Engineer: Let's set out the two chains first. The target is a cupin type-2 domain-containing protein from Agromyces.
Target sequence: MADATHTVIATDLAALLDALPIEPGAVRSTRIHKGPGASVVRLSMDAGTVMKEHLAQAPLLVSVLDGRVALEVGGERIDLRSGGVIHIGARVPHAVEAINPSHLLLTVGERTPTAPDAAR
Starting binder, a nanobody: EVQLVESGGGLVEAGGSLRLSCVASGLTFSRYSSAWFRQVPGQEREFVSHINWVFDLEYYADSVKGRFTISRDNAKNAMYLQMNELKPDDTAVYYCAADSSNQDNPDLPEIYRFWGQGTQVTVSS

Here is the predicted structure of the unmutated complex.
């Protein structure tokens, strides 16, 4: 049925990690949930890989499930380890470097429109 | 038999706007990362913008940040480039490109397997 009130995305950490193993030299991603209000994405990054500066139209939470990443945002370099969480606003540029092999969970909110009154 | 067909190029005054479109057949943008590149004769293709398919991350070259916006419409199987505040230096042939992987190296043209034929954008002073 299309009208479920809830969806179990994952029951534990092992299920999340096993779904997207680290591959040598790779950044891999997959969307594991698309629902009203939020999407959930798994990201795995081998050590030394970089997601160059980018942005999304929606705000997101970046959660480190296992590993260590450096996040470049707002002119800062922020070190996040297992259990670390950062909120990044809509259209805020950021880059991610995996210092160690890393598993991330991204919770992507709803898009924030680019309104003329919000621009110069 | 993948085809990417660009449209929307033309002649525009500096400070003006254009919207480029790329319509695909034989592939589905909802499952492909895609990009815009541009080329001036005698120069290598220059990265402009990329949107990944997994959660719509947008990447922009420094020269276009704040002026250009990439987007897509999965219902129309189309990708767009909204170009505002155009400058003479934006004059080029603009190409649509796509790749089936979800790798996040958006600025390297050799990653992209499929390319359109290009559309000319000319920005006059």
């Amino acid at each position: 049925m299309a009208d479920a009130t809830h969806t179990v995305i994952a029951t534990d950490l092992a299920a999340l990690l096993d779904a997207l193993p680290i591959e040598p030299g790779a950044v891999r991603s997959t969307r594991i949930h698309k629902g009203p209000g939020a999407s959930v994405v798994r990201l795995s990054m081998d050590a030394g890989t970089v997601m160059k500066e980018h942005l999304a139209q929606a705000p997101l939470l970046v959660s480190v499930l296992d590993g260590r990443v450096a996040l470049e945002v707002g002119g800062e370099r922020i070190d996040l380890r297992s259990g670390g969480v950062i909120h990044i606003g809509a259209r805020v540029p950021h880059a991610v470097e995996a210092i160690n092999p890393s598993h991330l969970l991204l919770t992507v909110g709803e898009r924030t429109p680019t309104a003329p009154d919000a621009a110069r | 038999e993948v085809q990417l067909v660009e449209s929307g190029g033309g002649l525009v005054e500096a400070g003006g706007s254009l919207r480029l479109s790329c319509v695909a057949s034989g592939l589905t943008f909802s499952r492909y990362s895609s990009a815009w590149f541009r080329q001036v004769p005698g120069q290598e293709r220059e990265f402009v913008s990329h949107i990944n398919w997994v959660f719509d991350l947008e990447y922009y070259a420094d020269s276009v940040k704040g002026r250009f916006t990439i987007s897509r419409d999965n219902a129309k199987n189309a990708m767009y480039l909204q170009m505002n505040e155009l400058k003479p230096d934006d004059t080029a042939v603009y190409y649509c490109a796509a790749d089936s992987s979800n790798q996040d190296n958006p600025d390297l043209p050799e990653i992209y397997r499929f390319w359109g034929q290009g559309t000319q954008v000319t920005v006059s002073s």
Residues are counted straight along each chain, with no antibody numbering scheme. Where does the binder sit?

Analyst: On a patch of strands and loops. The strand residues of the target include V27, S29, T30, R31, V41, M51, L60, L106 and V108, so much of that surface is greasy. Beside it runs a polar loop with K52, E53, H54, L55, A56 and Q57. The structures are models and every effect on binding is a prediction drawn from them; nothing here is a measurement.

Engineer: Which binder residues hold it there?

Analyst: Mostly CDR2. V54 and F55 lie on the greasy strands, and V54's backbone hydrogen-bonds to target R31. L57 packs against target H54. E58 pairs backbone to backbone with target L55 and also hydrogen-bonds to Q57, while Y59 covers K52, E53 and H54. Framework K65 forms a salt bridge with target E53. From CDR3, D107 forms one with target K52, and D104 packs on V27 and M51.

Engineer: The first mutant carries three changes: S33D in CDR1, F55I in CDR2 and N102D in CDR3. S33 has no steady contact, F55 packs on target V41, L106 and V108, and N102 only grazes V27 and S29. Is this something I'd regret ordering, binding-wise?

Analyst: No, it is predicted to improve binding, and it becomes the running best. I55 keeps V41 and V108 but loses L106, and neighbouring V54 loses S29. D102 now also brushes target R28, where its negative charge may suit the arginine. D33 still touches nothing steadily. The three changes came together, so none can claim the gain.

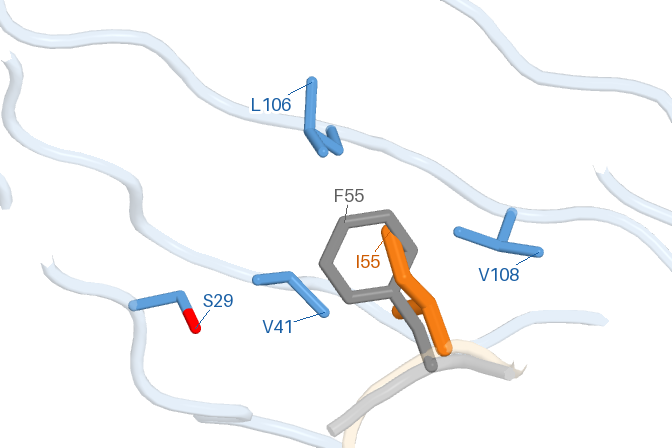
Close-up of F55I, with the old side chain in gray, the new one in orange and target residues S29, V41, L106 and V108 in blue. Throughout, dashed lines are the polar contacts of just the one model drawn; the text follows the consensus of the predictions, so the two can differ.

Engineer: Now D102Y alone, on that running best. D102 lightly touches target V27, R28 and S29. Is the D102Y variant predicted to bind the target more strongly?

Analyst: No, it appears to bind more weakly, so D102 stays. Y102 keeps no steady contact with the target. The likely reason is that tyrosine gives up the negative charge that sat near R28.

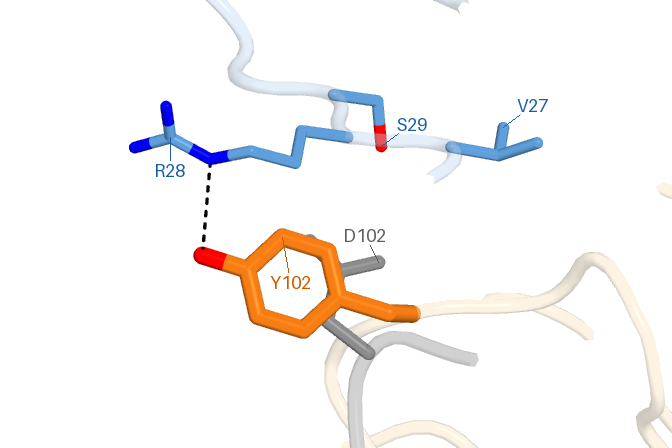
Close-up of D102Y, with target residues V27, R28 and S29.

Engineer: The next mutant combines D56S, Y59H and D107E. D56 grazes target L55 and A56, Y59 packs on K52 and H54, and D107 holds the salt bridge with K52. Say what this trio does to the interaction with the target.

Analyst: It is predicted to loosen the interaction badly, and the running best stands. The model gives no trustworthy placement for this mutant, so there are no new contacts to read. Histidine is smaller than tyrosine and may cover K52 and H54 less well, but the trio can't be separated.

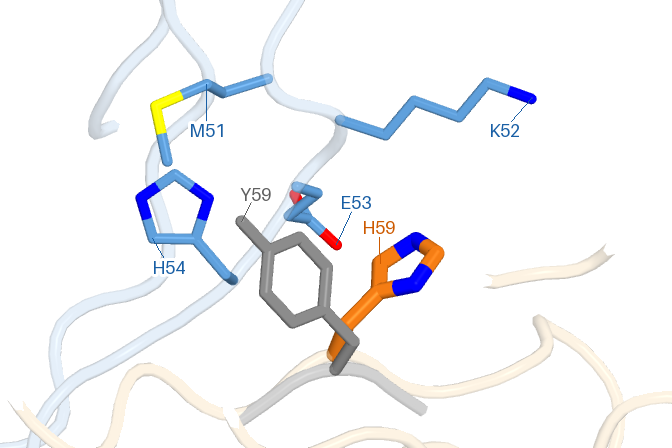
Close-up of Y59H, with target residues M51, K52, E53 and H54.

Engineer: I55Q is a single change. I55 packs on target V41 and V108. Tell me whether it affects how the binder binds the target.

Analyst: It seems to: binding is predicted to weaken, and isoleucine stays. Q55 still packs on V41 but loses V108. A polar side chain is probably a poor match for such a greasy patch, and here no other change shares the blame.

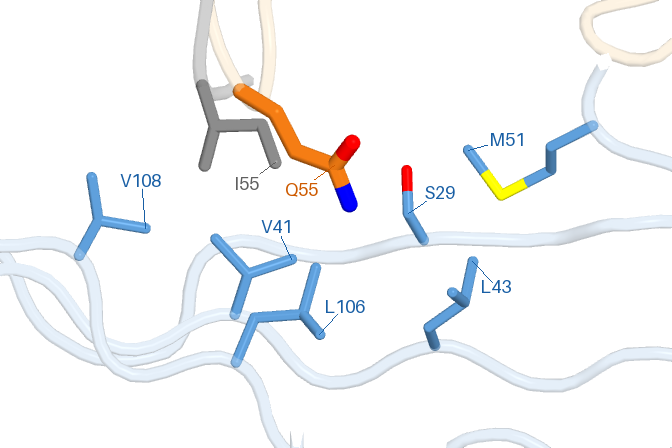
Close-up of I55Q, with target residues S29, V41, L43, M51, L106 and V108.

Engineer: Then E58M, D102Q and N105W together. E58 has its backbone pairing with target L55 and its hydrogen bond to Q57, D102 grazes V27, R28 and S29, and N105 grazes K52. I wonder if you could help me understand the effect on how well the binder recognises the target.

Analyst: Recognition is predicted to suffer severely, so the running best is unchanged. Again the model offers no dependable arrangement to inspect. Methionine can't replace the charged, hydrogen-bonding end of E58, which may be part of the trouble, though the other two changes could contribute.

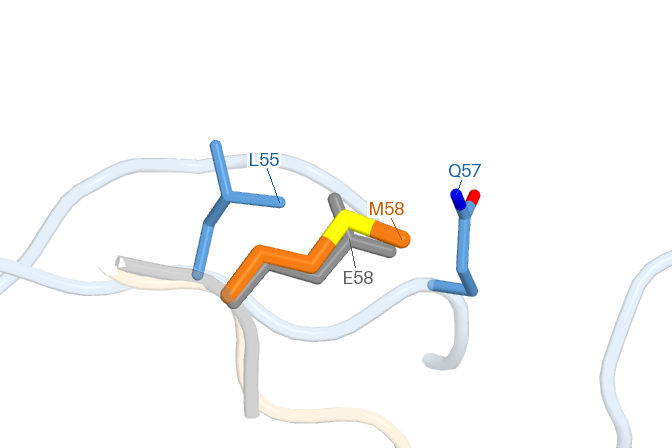
Close-up of E58M, with target residues L55 and Q57.

Engineer: Another mutant has Y59H, D102N and D104G. Y59 packs on target K52 and H54, D102 grazes V27, R28 and S29, and D104 packs on V27. Can you tell me whether it improves or worsens binding to the target?

Analyst: It worsens it, by a wide margin in the predictions, and all three changes are dropped. No reliable contacts come out of the model. Y59H has now appeared in two failing groups, which raises suspicion about losing the tyrosine but doesn't prove it. Glycine also removes the D104 side chain altogether.

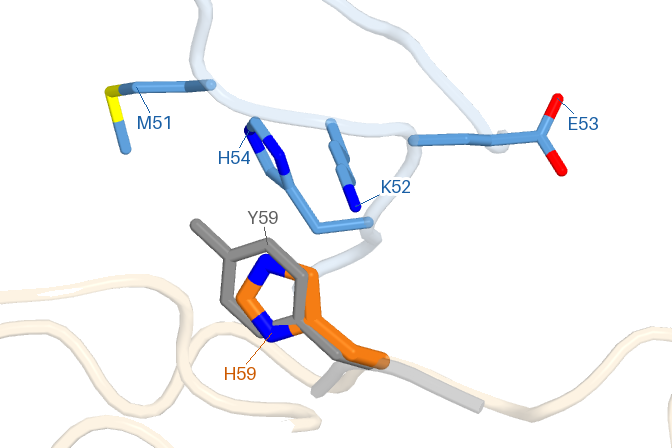
Close-up of Y59H in this second combination, with target residues M51, K52, E53 and H54.

Engineer: Staying in CDR2: W53T, E58Q and Y59N. W53 grazes target R31, E58 has its bonds to L55 and Q57, and Y59 packs on K52 and H54. Is that something I'd regret ordering, binding-wise?

Analyst: Probably; binding is predicted to get much worse, and the running best stays put. The model doesn't settle on a believable interface. Two large aromatic side chains shrink at once, so lost packing is a fair guess, but nothing shows which change matters most.

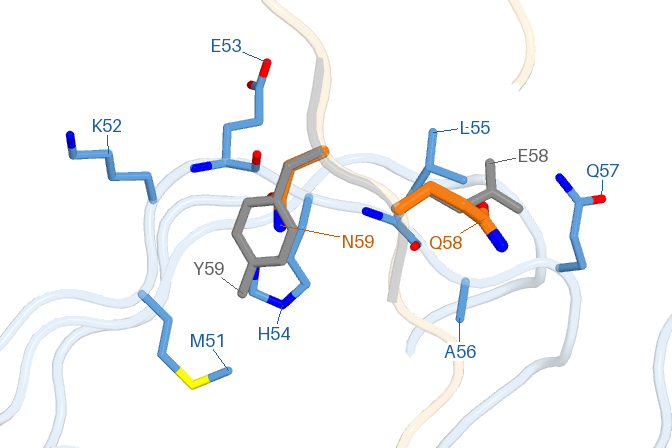
Close-up of E58Q and Y59N, with the variant laid onto the earlier design's pose and target residues M51, K52, E53, H54, L55, A56 and Q57 drawn.

Engineer: L57F, alone. L57 packs only on target H54. Is the L57F variant predicted to bind the target more strongly?

Analyst: Yes, it appears to bind more strongly, and it becomes the running best. F57 reaches M51, H54, A56, L60 and L106 of the target. Nearby, I55 gains L106 and gives up V108. The larger aromatic ring probably buries more greasy surface, and since this is a single change, the predicted gain belongs to it.

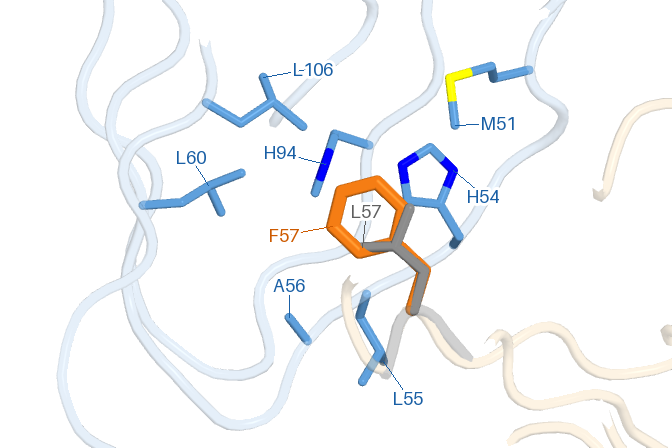
Close-up of L57F, with target residues M51, H54, L55, A56, L60, H94 and L106.

Engineer: On that new running best, V54I. V54 packs on target T30, R31 and V41, and its backbone bonds to R31. Say what V54I does to the interaction with the target.

Analyst: Nothing notable; the interaction is predicted to hold, and V54 is kept for now. I54 makes the same contacts, including the backbone hydrogen bond. Valine and isoleucine are both greasy and differ little in size, so a near tie is reasonable.

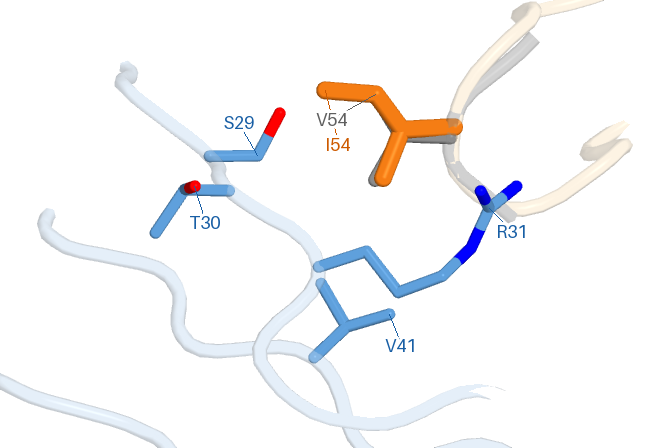
Close-up of V54I, with target residues S29, T30, R31 and V41.

Engineer: Next, D56G, D102E and D107S. D56 grazes target L55 and A56, D102 grazes V27 and S29, and D107 has its salt bridge with K52. Tell me whether this mutant changes how the binder binds the target.

Analyst: It seems to: binding is predicted to weaken, and none of the three is carried forward. G56 still grazes L55 and A56, E102 loses steady contact, and S107 only brushes K52. Serine has no charge to pair with that lysine, a plausible cause, but D102E may also count.

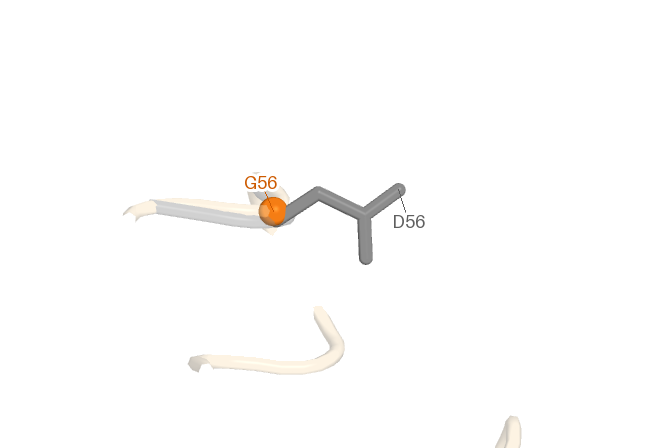
Close-up of D56G, with no target residue close enough to be drawn.

Engineer: Q103N in CDR3, by itself. Q103 has no steady contact. I wonder if you could help me understand its effect on how well the binder recognises the target.

Analyst: Recognition looks essentially the same in the predictions, and Q103 stays. N103 has no steady contact either. Swapping one uncharged polar residue for a similar one away from the target gives little reason for a shift.

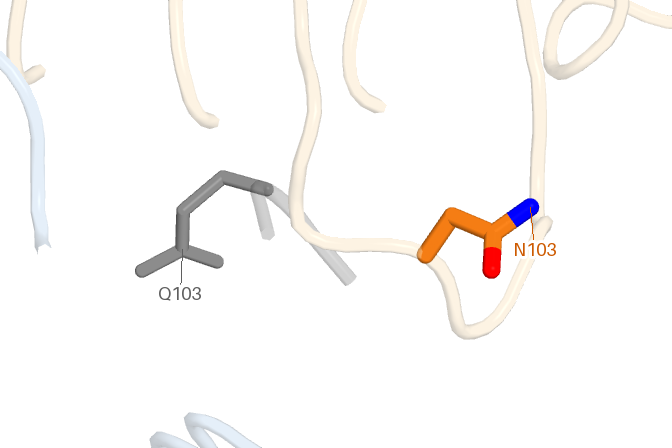
Close-up of Q103N, with the old binder laid onto the new pose and no target residue close enough to be drawn.

Engineer: Now R31K in CDR1 of the binder, V54I again, and D104S in CDR3. The binder's R31 has no steady contact, V54 packs on target T30, R31 and V41, and D104 grazes G25, V27 and V50. Can you tell me whether this improves or worsens binding to the target?

Analyst: It improves it, by prediction, so this mutant is the running best. K31 still touches nothing steadily, I54 repeats valine's contacts, and S104 grazes V27, V50 and K52. V54I alone made no difference, so the gain probably needs one of the other two changes. Removing a negative charge beside greasy V27 and V50 may help, but the contacts don't settle it.

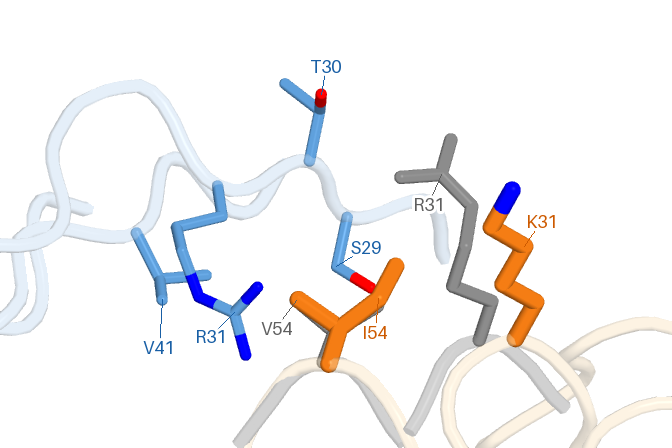
Close-up of V54I and R31K, with target residues S29, T30, R31 and V41.

Engineer: I54Y, I55T and Y59S together. I54 packs on target T30, R31 and V41 with its backbone bond to R31, I55 packs on V41 and L106, and Y59 packs on K52 and H54. Is this something I'd regret ordering, binding-wise?

Analyst: Probably; binding is predicted to get far worse, and the running best remains. There is no credible interface to examine. Threonine is smaller and more polar than isoleucine, and serine lacks tyrosine's ring, so packing may be lost in both places. The shares can't be divided.

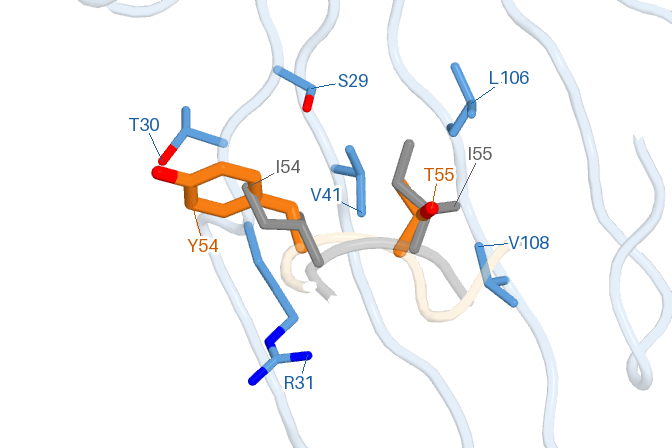
Close-up of I54Y and I55T, with target residues S29, T30, R31, V41, L106 and V108.

Engineer: D56G returns, this time with E110S and I111N in CDR3. D56 grazes target L55 and A56, and the other two have no steady contact. Is this variant predicted to bind the target more strongly?

Analyst: No, it appears comparable, and the running best is kept. G56 still grazes L55 and A56, and S110 and N111 remain clear of the target. I55 loses its contact with L106, without a visible penalty. All three positions seem to have little to do with holding the target.

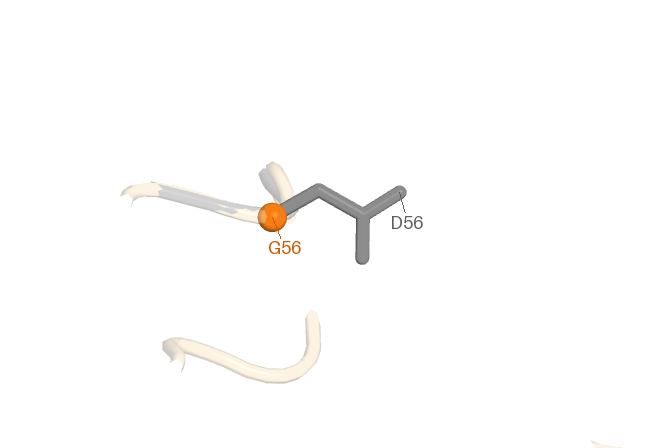
Close-up of D56G in this second combination, with no target residue close enough to be drawn.

Engineer: I54N, E58T and D107W. I54 has its packing on target T30, R31 and V41 plus the backbone bond, E58 bonds to L55 and Q57, and D107 pairs with K52. Say what that does to the interaction with the target.

Analyst: It is predicted to loosen it drastically, so all three original residues stay. The model yields no contacts worth trusting. Tryptophan can't supply the negative charge that pairs with K52, one likely loss among several that can't be told apart.

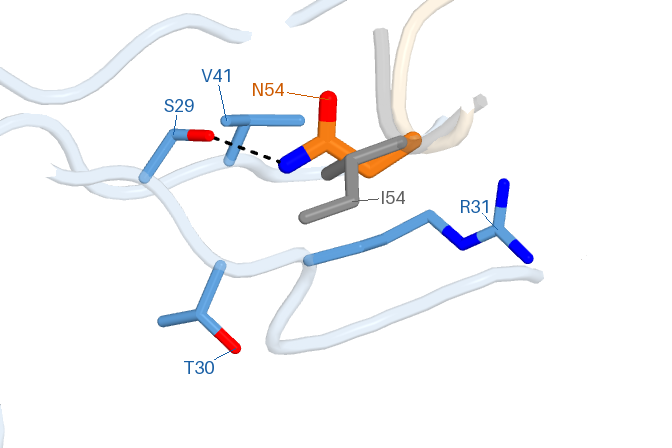
Close-up of I54N, with target residues S29, T30, R31 and V41.

Engineer: And P106I in CDR3, alone. P106 has no steady contact. Tell me whether it affects how the binder binds the target.

Analyst: It doesn't appear to; binding is predicted to be about level, and P106 stays. I106 has no steady contact either. I54 loses T30 and I55 loses L106, yet the prediction barely moves, and the contacts don't explain why.

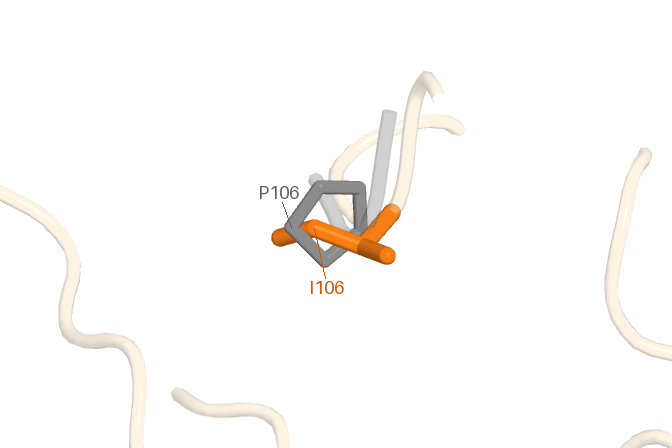
Close-up of P106I, with no target residue close enough to be drawn.

Engineer: So which design comes out on top?

Analyst: The R31K, V54I and D104S mutant, which also carries S33D, F55I, N102D and L57F. It is predicted to bind far better than the starting nanobody.
Final binder: EVQLVESGGGLVEAGGSLRLSCVASGLTFSKYDSAWFRQVPGQEREFVSHINWIIDFEYYADSVKGRFTISRDNAKNAMYLQMNELKPDDTAVYYCAADSSDQSNPDLPEIYRFWGQGTQVTVSS

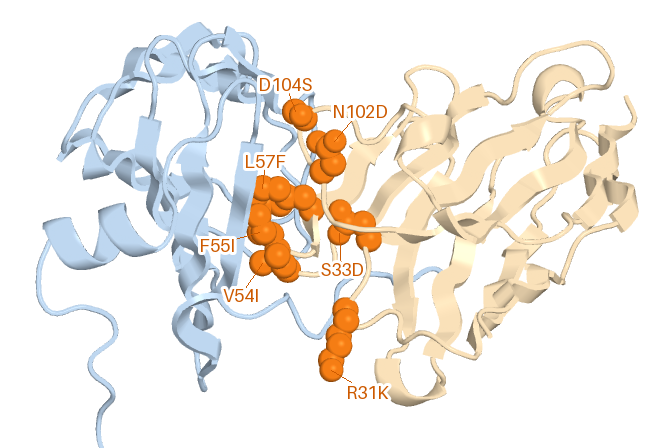
The whole final complex, with the target in pale blue, the binder in pale orange and the side chains that differ from the start as orange spheres.

Engineer: What does this target want from a binder?

Analyst: The predictions favor a greasy centre with polar contacts around it. At 57, a large aromatic side chain is the clearest lesson: phenylalanine beats leucine on its own. At 55, keep a greasy residue over target V41 and L106, since glutamine alone weakens binding. At 54, valine and isoleucine do equally well; tyrosine and asparagine appear only in failing groups.

Engineer: And around that centre?

Analyst: Keep E58 for target L55 and Q57, and Y59 for K52 and H54. Every replacement tried at either position sits in a group that fails badly, though never alone. Keep a negative charge at 107 facing K52, preferably aspartate; the lone glutamate trial is clouded by its companions. K65 pairs with target E53 and was never varied, so leave it. At 102, aspartate is favored over tyrosine.

Engineer: Where is there freedom, and what should I avoid?

Analyst: Positions 56, 103, 106, 110 and 111 tolerate at least some changes, so they are unlikely places to find large gains. Avoid polar side chains against the greasy strands, and avoid giving up the charged and aromatic residues that meet the K52 to Q57 loop.